The target is a periplasmic protein from Neisseria elongata.

Target sequence: MKEIILISMVCLLSAVTIHAKNTETVTQPTEDSVILPQSSQKITRGQAEEIAEYFPAEEQAIILLEKFAQWDLSKNHPSFQLNNKNLAIIHSEVEEYIHSLRHLPNSTKKAYADVFEEIIFQQDAQSFLQADNKNDHPLMKNLLNGELSVVVIYKIYMDWLIETYHVDMMRKILERRFNLSVH

Starting minibinder: MTPRHRRYFEPLLRKRDPRVARRFERFADFLDFELRNDDDDDDDDDDDELRANLRRARDDIRELLDELR

All structures and binding effects described here are predicted by computer, not measured in a laboratory.

## Variant 1: Arg26 and Leu50

The first variant mutates the binder's arginine 26 to glutamine and leucine 50 to tryptophan. Arg26, in helix 2, rests against the target's Trp71, and Leu50, in helix 3, against its Asn145. The predicted effect is neutral, so the starting design remains the current lead. Gln26 still meets Trp71, and Trp50 reaches target Ile153 as well as Asn145, without any evident payoff.

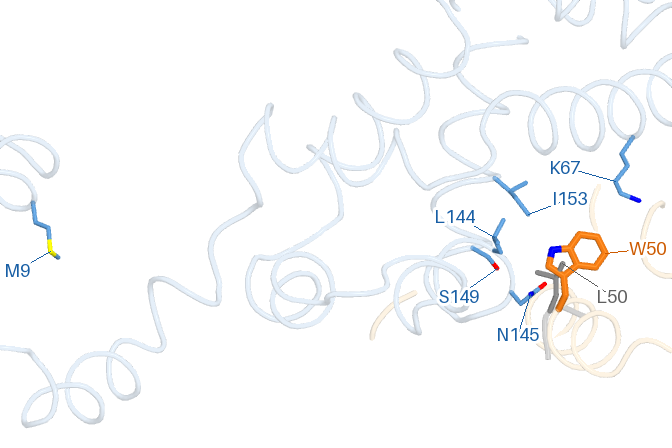
Leucine 50 to tryptophan near target Asn145 and Ile153, with the old side chain gray, the new one orange and target residues blue. Only one of the repeated predictions is pictured each time, with dashes for its possible hydrogen bonds; the text counts only contacts that most of the models share.

## Variant 2: Arg26 and Phe33

Two helix 2 residues change: arginine 26 to leucine and phenylalanine 33 to leucine. Arg26 touches target Trp71, while Phe33 nestles among Gln70, Trp71, Ser74 and Leu82. The variant comes out far behind in the prediction. The binder repositions, Leu26 has no lasting contact, and Leu33 keeps only Trp71. Losing the broad ring is a plausible cause, though the mutations are not separated here.

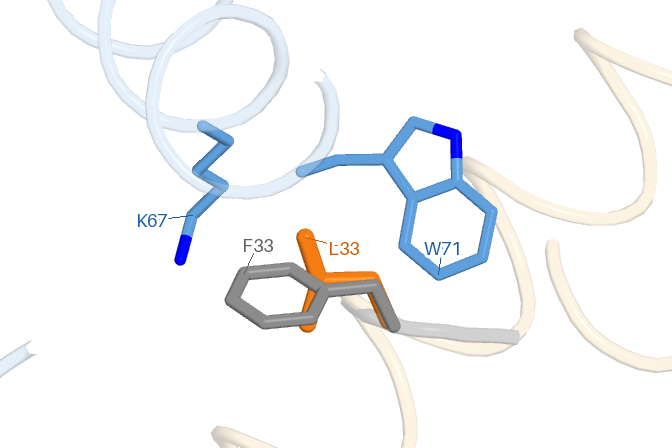
Phenylalanine 33 to leucine near target Lys67 and Trp71, with the old binder overlaid on the new pose.

## Variant 3: Tyr8 and Leu50

Next come tyrosine 8 to glutamate and leucine 50 to glutamate. In helix 1, Tyr8 hydrogen-bonds to the backbone of target Ile119 and lies against Phe121, Leu148 and Val151; Leu50 meets target Asn145. By the model, this variant is less likely to bind. Glu8 retains only Ile119 and Val151, Glu50 just grazes Asn145, and the binder moves. Either new negative charge may be poorly accommodated.

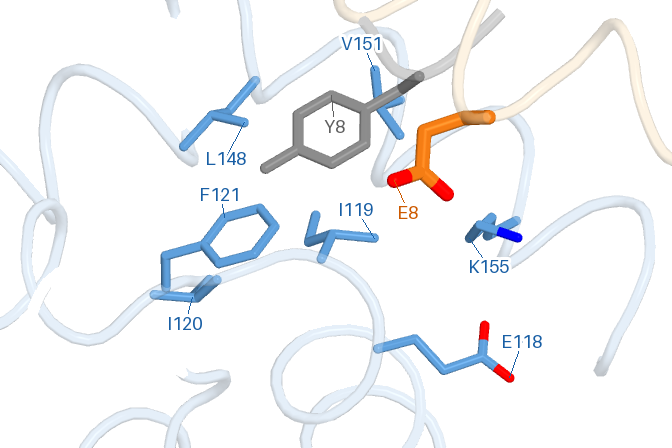
Tyrosine 8 to glutamate beside target Ile119, Phe121, Leu148 and Val151.

## Variant 4: Phe27

Phenylalanine 27 to tyrosine adds a hydroxyl to a helix 2 ring that sits against target Val150, Ile153 and Tyr154. The prediction is essentially unchanged. Tyr27 hydrogen-bonds to the Val150 backbone and reaches target Met158, but the binder's His5 and Asn53 lose hydrogen bonds. The site seems to accept either ring.

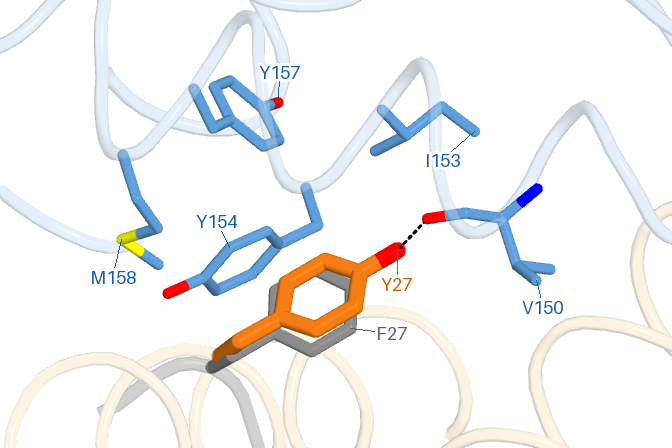
Phenylalanine 27 to tyrosine among target Val150, Ile153, Tyr154 and Met158.

## Variant 5: Asn53

In helix 3, asparagine 53 to tyrosine replaces an amide that hydrogen-bonds to the target backbone at Asn145 and Gly146. The predicted effect is negative. Tyr53 leans on target Gly146 and Glu147 without making those bonds, and the binder settles differently. A compact amide probably fits this backbone better than a bulky ring.

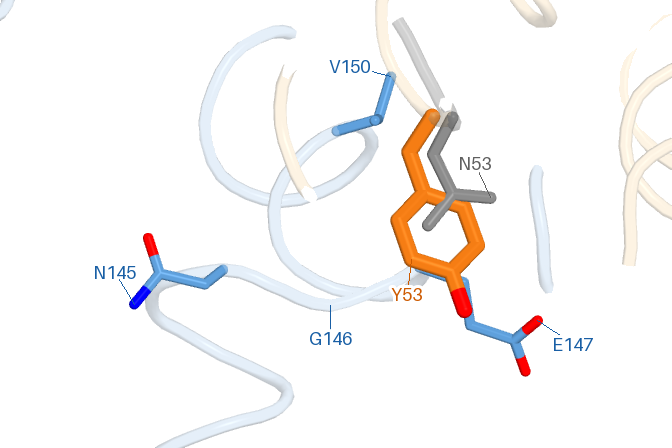
Asparagine 53 to tyrosine near target Asn145, Gly146 and Glu147, with the old binder overlaid on the new pose.

## Variant 6: Phe33

Here phenylalanine 33 to leucine appears alone, changing the ring seated among target Gln70, Trp71, Ser74 and Leu82. The model finds this variant much less likely to bind. Again only the Trp71 contact survives and the binder moves, so this mutation could account for variant 2 by itself. Leucine is hydrophobic too, but apparently lacks the reach and flat face to cover the patch.

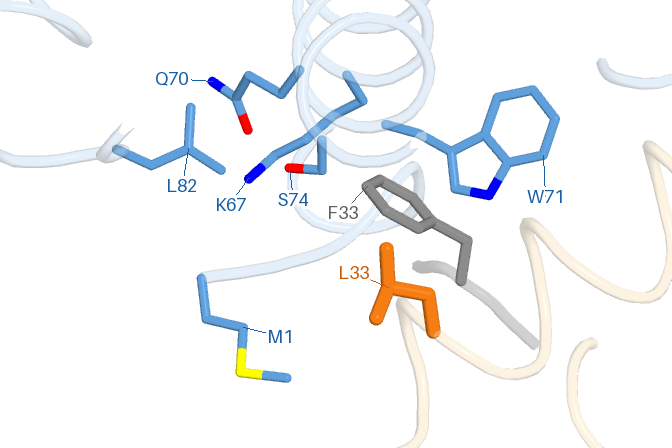
Phenylalanine 33 to leucine beside target Gln70, Trp71, Ser74 and Leu82.

## Variant 7: Leu54

Leucine 54 to histidine alters a helix 3 residue touching target Val150. It comes out level with the current lead in the prediction. His54 only brushes Val150 and Ile153, suggesting that close contact here matters little.

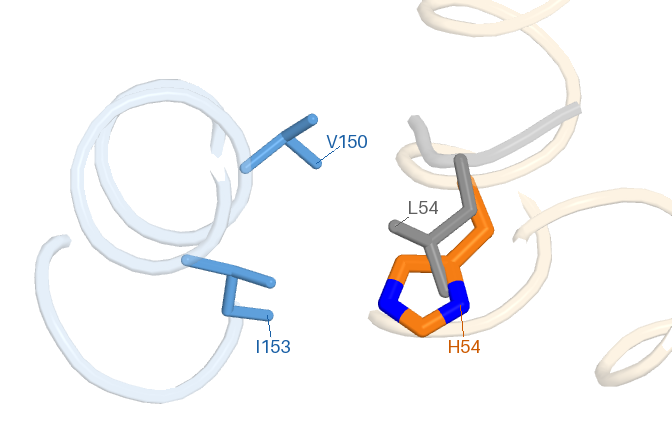
Leucine 54 to histidine near target Val150 and Ile153.

## Variant 8: Phe24 and Arg26

This variant pairs phenylalanine 24 to tryptophan with arginine 26 to isoleucine. These helix 2 positions contact target Tyr154 and Trp71, respectively. The pair falls behind in the prediction. Both contacts persist, but the binder is displaced and its Arg4 loses a salt bridge to target Asp124. The larger ring may be awkward to fit, though neither mutation is tested alone.

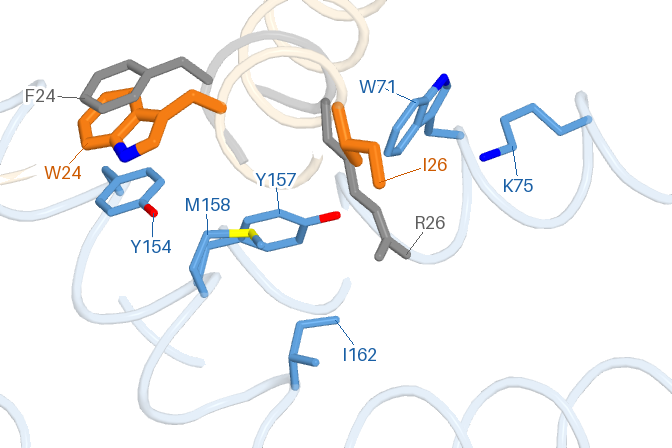
Phenylalanine 24 to tryptophan and arginine 26 to isoleucine, with target Trp71, Tyr154 and Met158.

## Variant 9: Tyr8

Tyrosine 8 to arginine swaps out the ring that meets target Ile119, Phe121, Leu148 and Val151. By the model, binding is about as likely as before. Arg8 finds no stable partner, but the binder adopts another position, where its Arg23 hydrogen-bonds to target Tyr154 and its Arg26 meets Met158. These gains may compensate, making Tyr8 less essential than its contacts suggest.

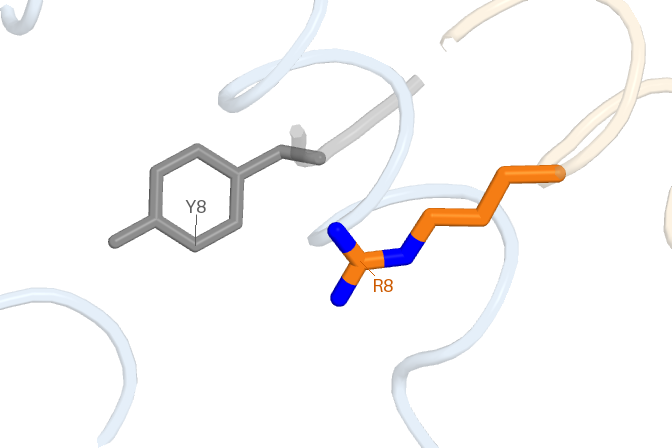
Tyrosine 8 to arginine, with the old binder overlaid on the new pose and no target residue near enough to draw.

## Variant 10: Arg26 and Asp38

The mutations are arginine 26 to tryptophan and aspartate 38 to tyrosine. Arg26 lies against target Trp71, while Asp38, in a loop, skims target Lys67. The predicted effect is negligible. The binder moves, yet each ring merely reproduces its predecessor's contact, so the added bulk seems to find nothing new to grip.

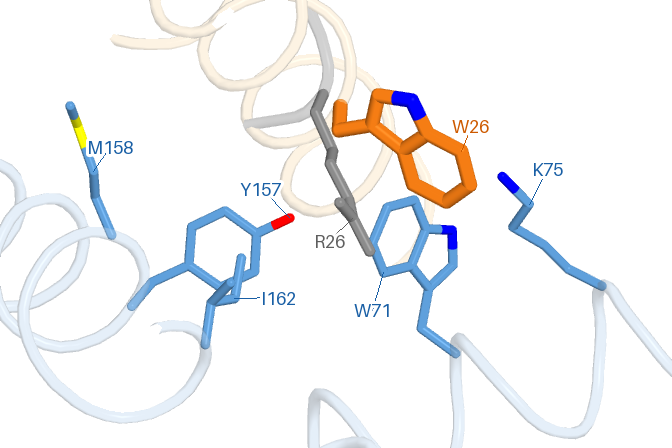
Arginine 26 to tryptophan near target Trp71, Lys75 and Tyr157.

## Variant 11: Phe9 and Ala57

Phenylalanine 9 to leucine is combined with alanine 57 to isoleucine. Phe9, in helix 1, covers target Val150, Val151 and Tyr154; Ala57, in helix 3, also touches Val150. The predicted effect is strongly negative. Leu9 loses its hold on the target, while Ile57 stays against Val150 in a rearranged complex. The missing ring, crowding at position 57, or both could be responsible.

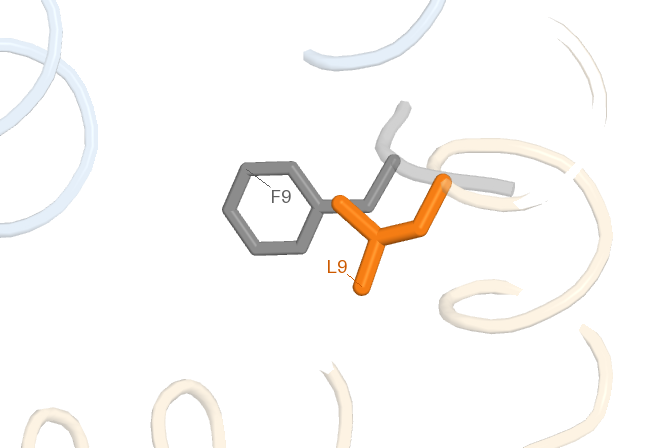
Phenylalanine 9 to leucine, with the old binder overlaid on the new pose and no target residue within drawing range.

## Variant 12: Glu49 and Asn53

Helix 3 receives glutamate 49 to aspartate and asparagine 53 to aspartate. Glu49 touches target Asn145, and Asn53 hydrogen-bonds to the backbone there and at Gly146. The variant lands far behind in the prediction. Both positions let go of Asn145, as does the binder's Leu50. Unlike asparagine, aspartate's charged side chain cannot donate hydrogen bonds, which may explain the loss, although shortening residue 49 could contribute.

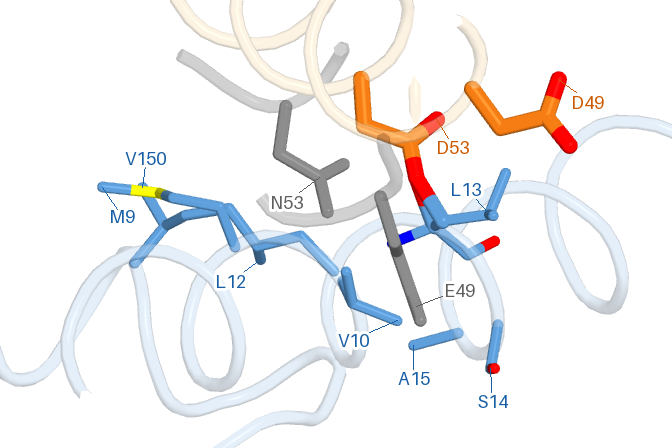
Glutamate 49 to aspartate and asparagine 53 to aspartate, with target Leu13 and Val150.

## Variant 13: His5 and Asp29

This variant makes histidine 5 to alanine in helix 1 and aspartate 29 to methionine in helix 2. His5 touches target Val150 and hydrogen-bonds to the Glu147 backbone; Asp29 grazes target Trp71. Binding becomes less likely, by the model. The binder moves, and both new residues make only faint contact. Variants 1 and 7 lose the His5 hydrogen bond without penalty, so the lost Val150 contact or the methionine is a likelier cause.

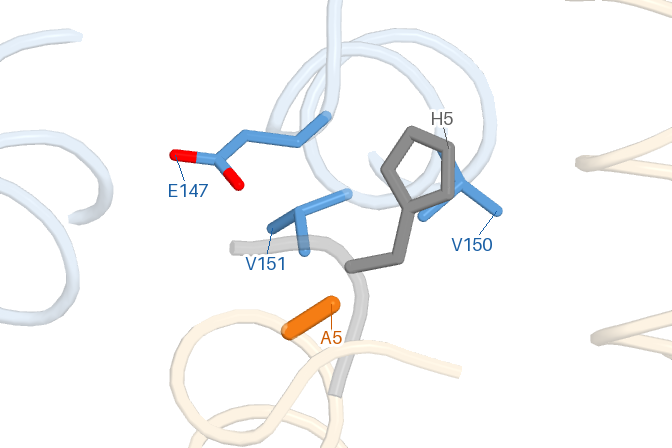
Histidine 5 to alanine near target Glu147, Val150 and Val151, with the old binder overlaid on the new pose.

## Variant 14: Arg26

Arginine 26 to valine puts a short, branched side chain at the position facing target Trp71. The prediction puts it neither ahead nor behind. In a somewhat different placement, Val26 touches Trp71 and target Tyr157. Arginine's length and charge appear dispensable here.

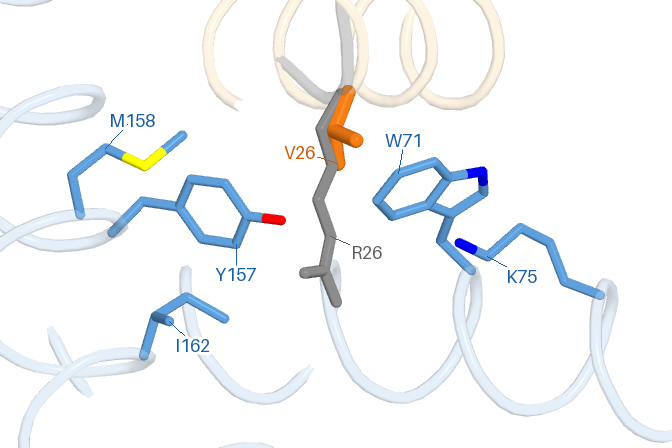
Arginine 26 to valine near target Trp71 and Tyr157.

## Variant 15: Pro11

Proline 11 to arginine changes a helix 1 residue with no consistent target contact. The predicted effect is positive, and this variant becomes the current lead. Arg11 has no regular partner either, although the binder's Arg26 gains contact with target Met158 and its Asn53 with Gly146. The contacts offer no clear explanation; removing a proline, which disrupts helical hydrogen bonding, may steady the helix.

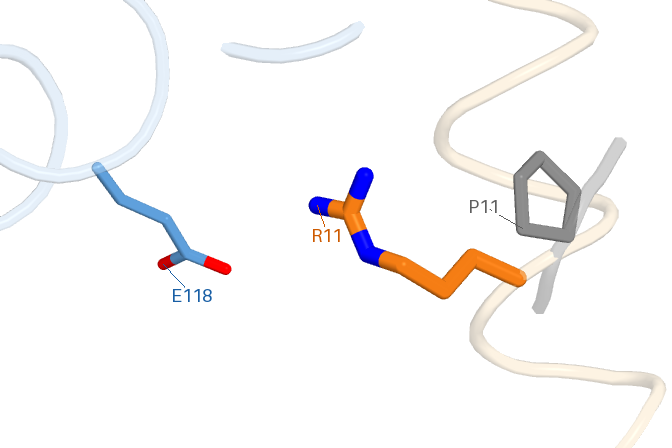
Proline 11 to arginine, with target Glu118 nearby.

## Variant 16: Arg23 and Leu50

With Arg11 in place, this variant adds arginine 23 to histidine and leucine 50 to phenylalanine. Arg23, in helix 2, touches target Met158 and forms a salt bridge with Asp159; Leu50 meets target Asn145. It comes out far behind the current lead in the prediction. His23 keeps Met158 but loses the salt bridge, Phe50 adds target Ile153, and the binder repositions. An even larger ring at 50 was tolerated in variant 1, which tentatively points toward His23.

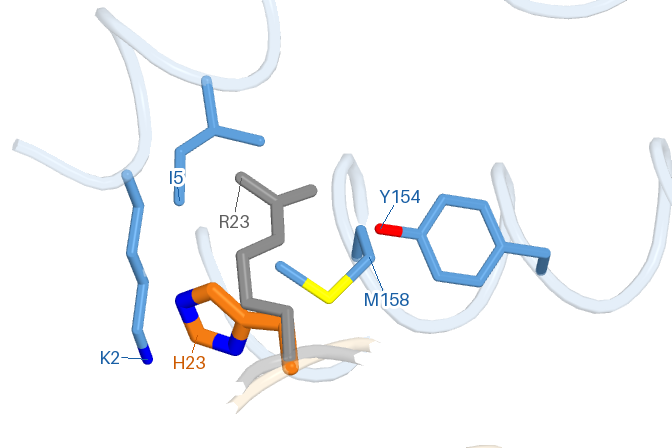
Arginine 23 to histidine near target Tyr154 and Met158, with the old binder overlaid on the new pose.

## Variant 17: Phe24 and Asp43

Again building on the Arg11 design, the mutations are phenylalanine 24 to alanine and aspartate 43 to glycine. Phe24 rests against target Tyr154, while Asp43 sits in a loop without lasting target contact. The variant comes out ahead in the prediction and becomes the current lead.

Ala24 hardly reaches Tyr154, but the binder's Tyr8 and Leu12 now meet that ring, and Gly43 stays clear of the target. Trimming residue 24 may make room for helix 1, or glycine may relax the acidic loop. The Arg23 salt bridge also disappears, so its loss alone is unlikely to explain variant 16.

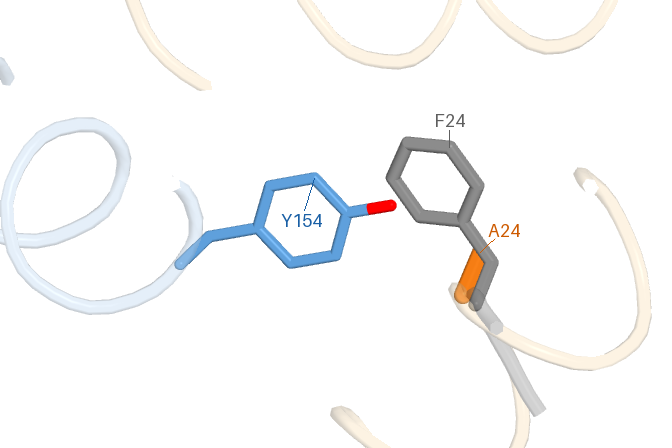
Phenylalanine 24 to alanine beside target Tyr154.

## The final design

Variant 17 is the best overall, carrying proline 11 to arginine, phenylalanine 24 to alanine and aspartate 43 to glycine. It finishes far ahead of the starting design in the prediction, with a confidently modelled interface.

Final sequence: MTPRHRRYFERLLRKRDPRVARRAERFADFLDFELRNDDDDDGDDDDDELRANLRRARDDIRELLDELR

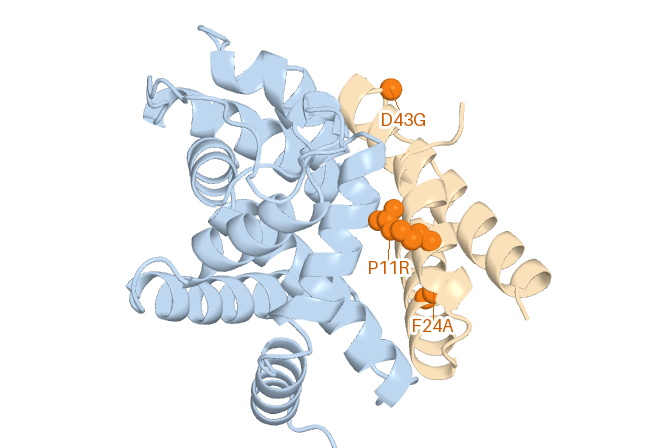
The final complex, with the target pale blue, the binder pale orange and the side chains that differ from the start as orange spheres.

## What this target wants

The predictions favor aromatic rings on two target patches. Around Trp71, the binder uses Phe30 and Phe33, and the evidence for keeping Phe33 is especially clear. Around Val150, Ile153 and Tyr154, it uses Phe9 and Phe27, with tyrosine also accepted at 27.

They also favor a small hydrogen-bond donor, Asn53, against the backbone of target Asn145. Salt bridges from binder Arg4 to target Asp124 and from binder Glu34 to target Lys67 persist in the final model, though neither residue was mutated. Binder positions 26 and 54 tolerate some change, with no predicted gain.

The predictions argue against leucine at binder position 33 and tyrosine at 53. Leucine at 9, aspartate at 53 and histidine at 23 also warrant caution, though each was tested only with another mutation. Larger side chains bring no predicted gain merely by touching more of the target. The model instead prefers arginine over proline at 11, and a small residue at 24 together with glycine at 43, none of which grips the target directly.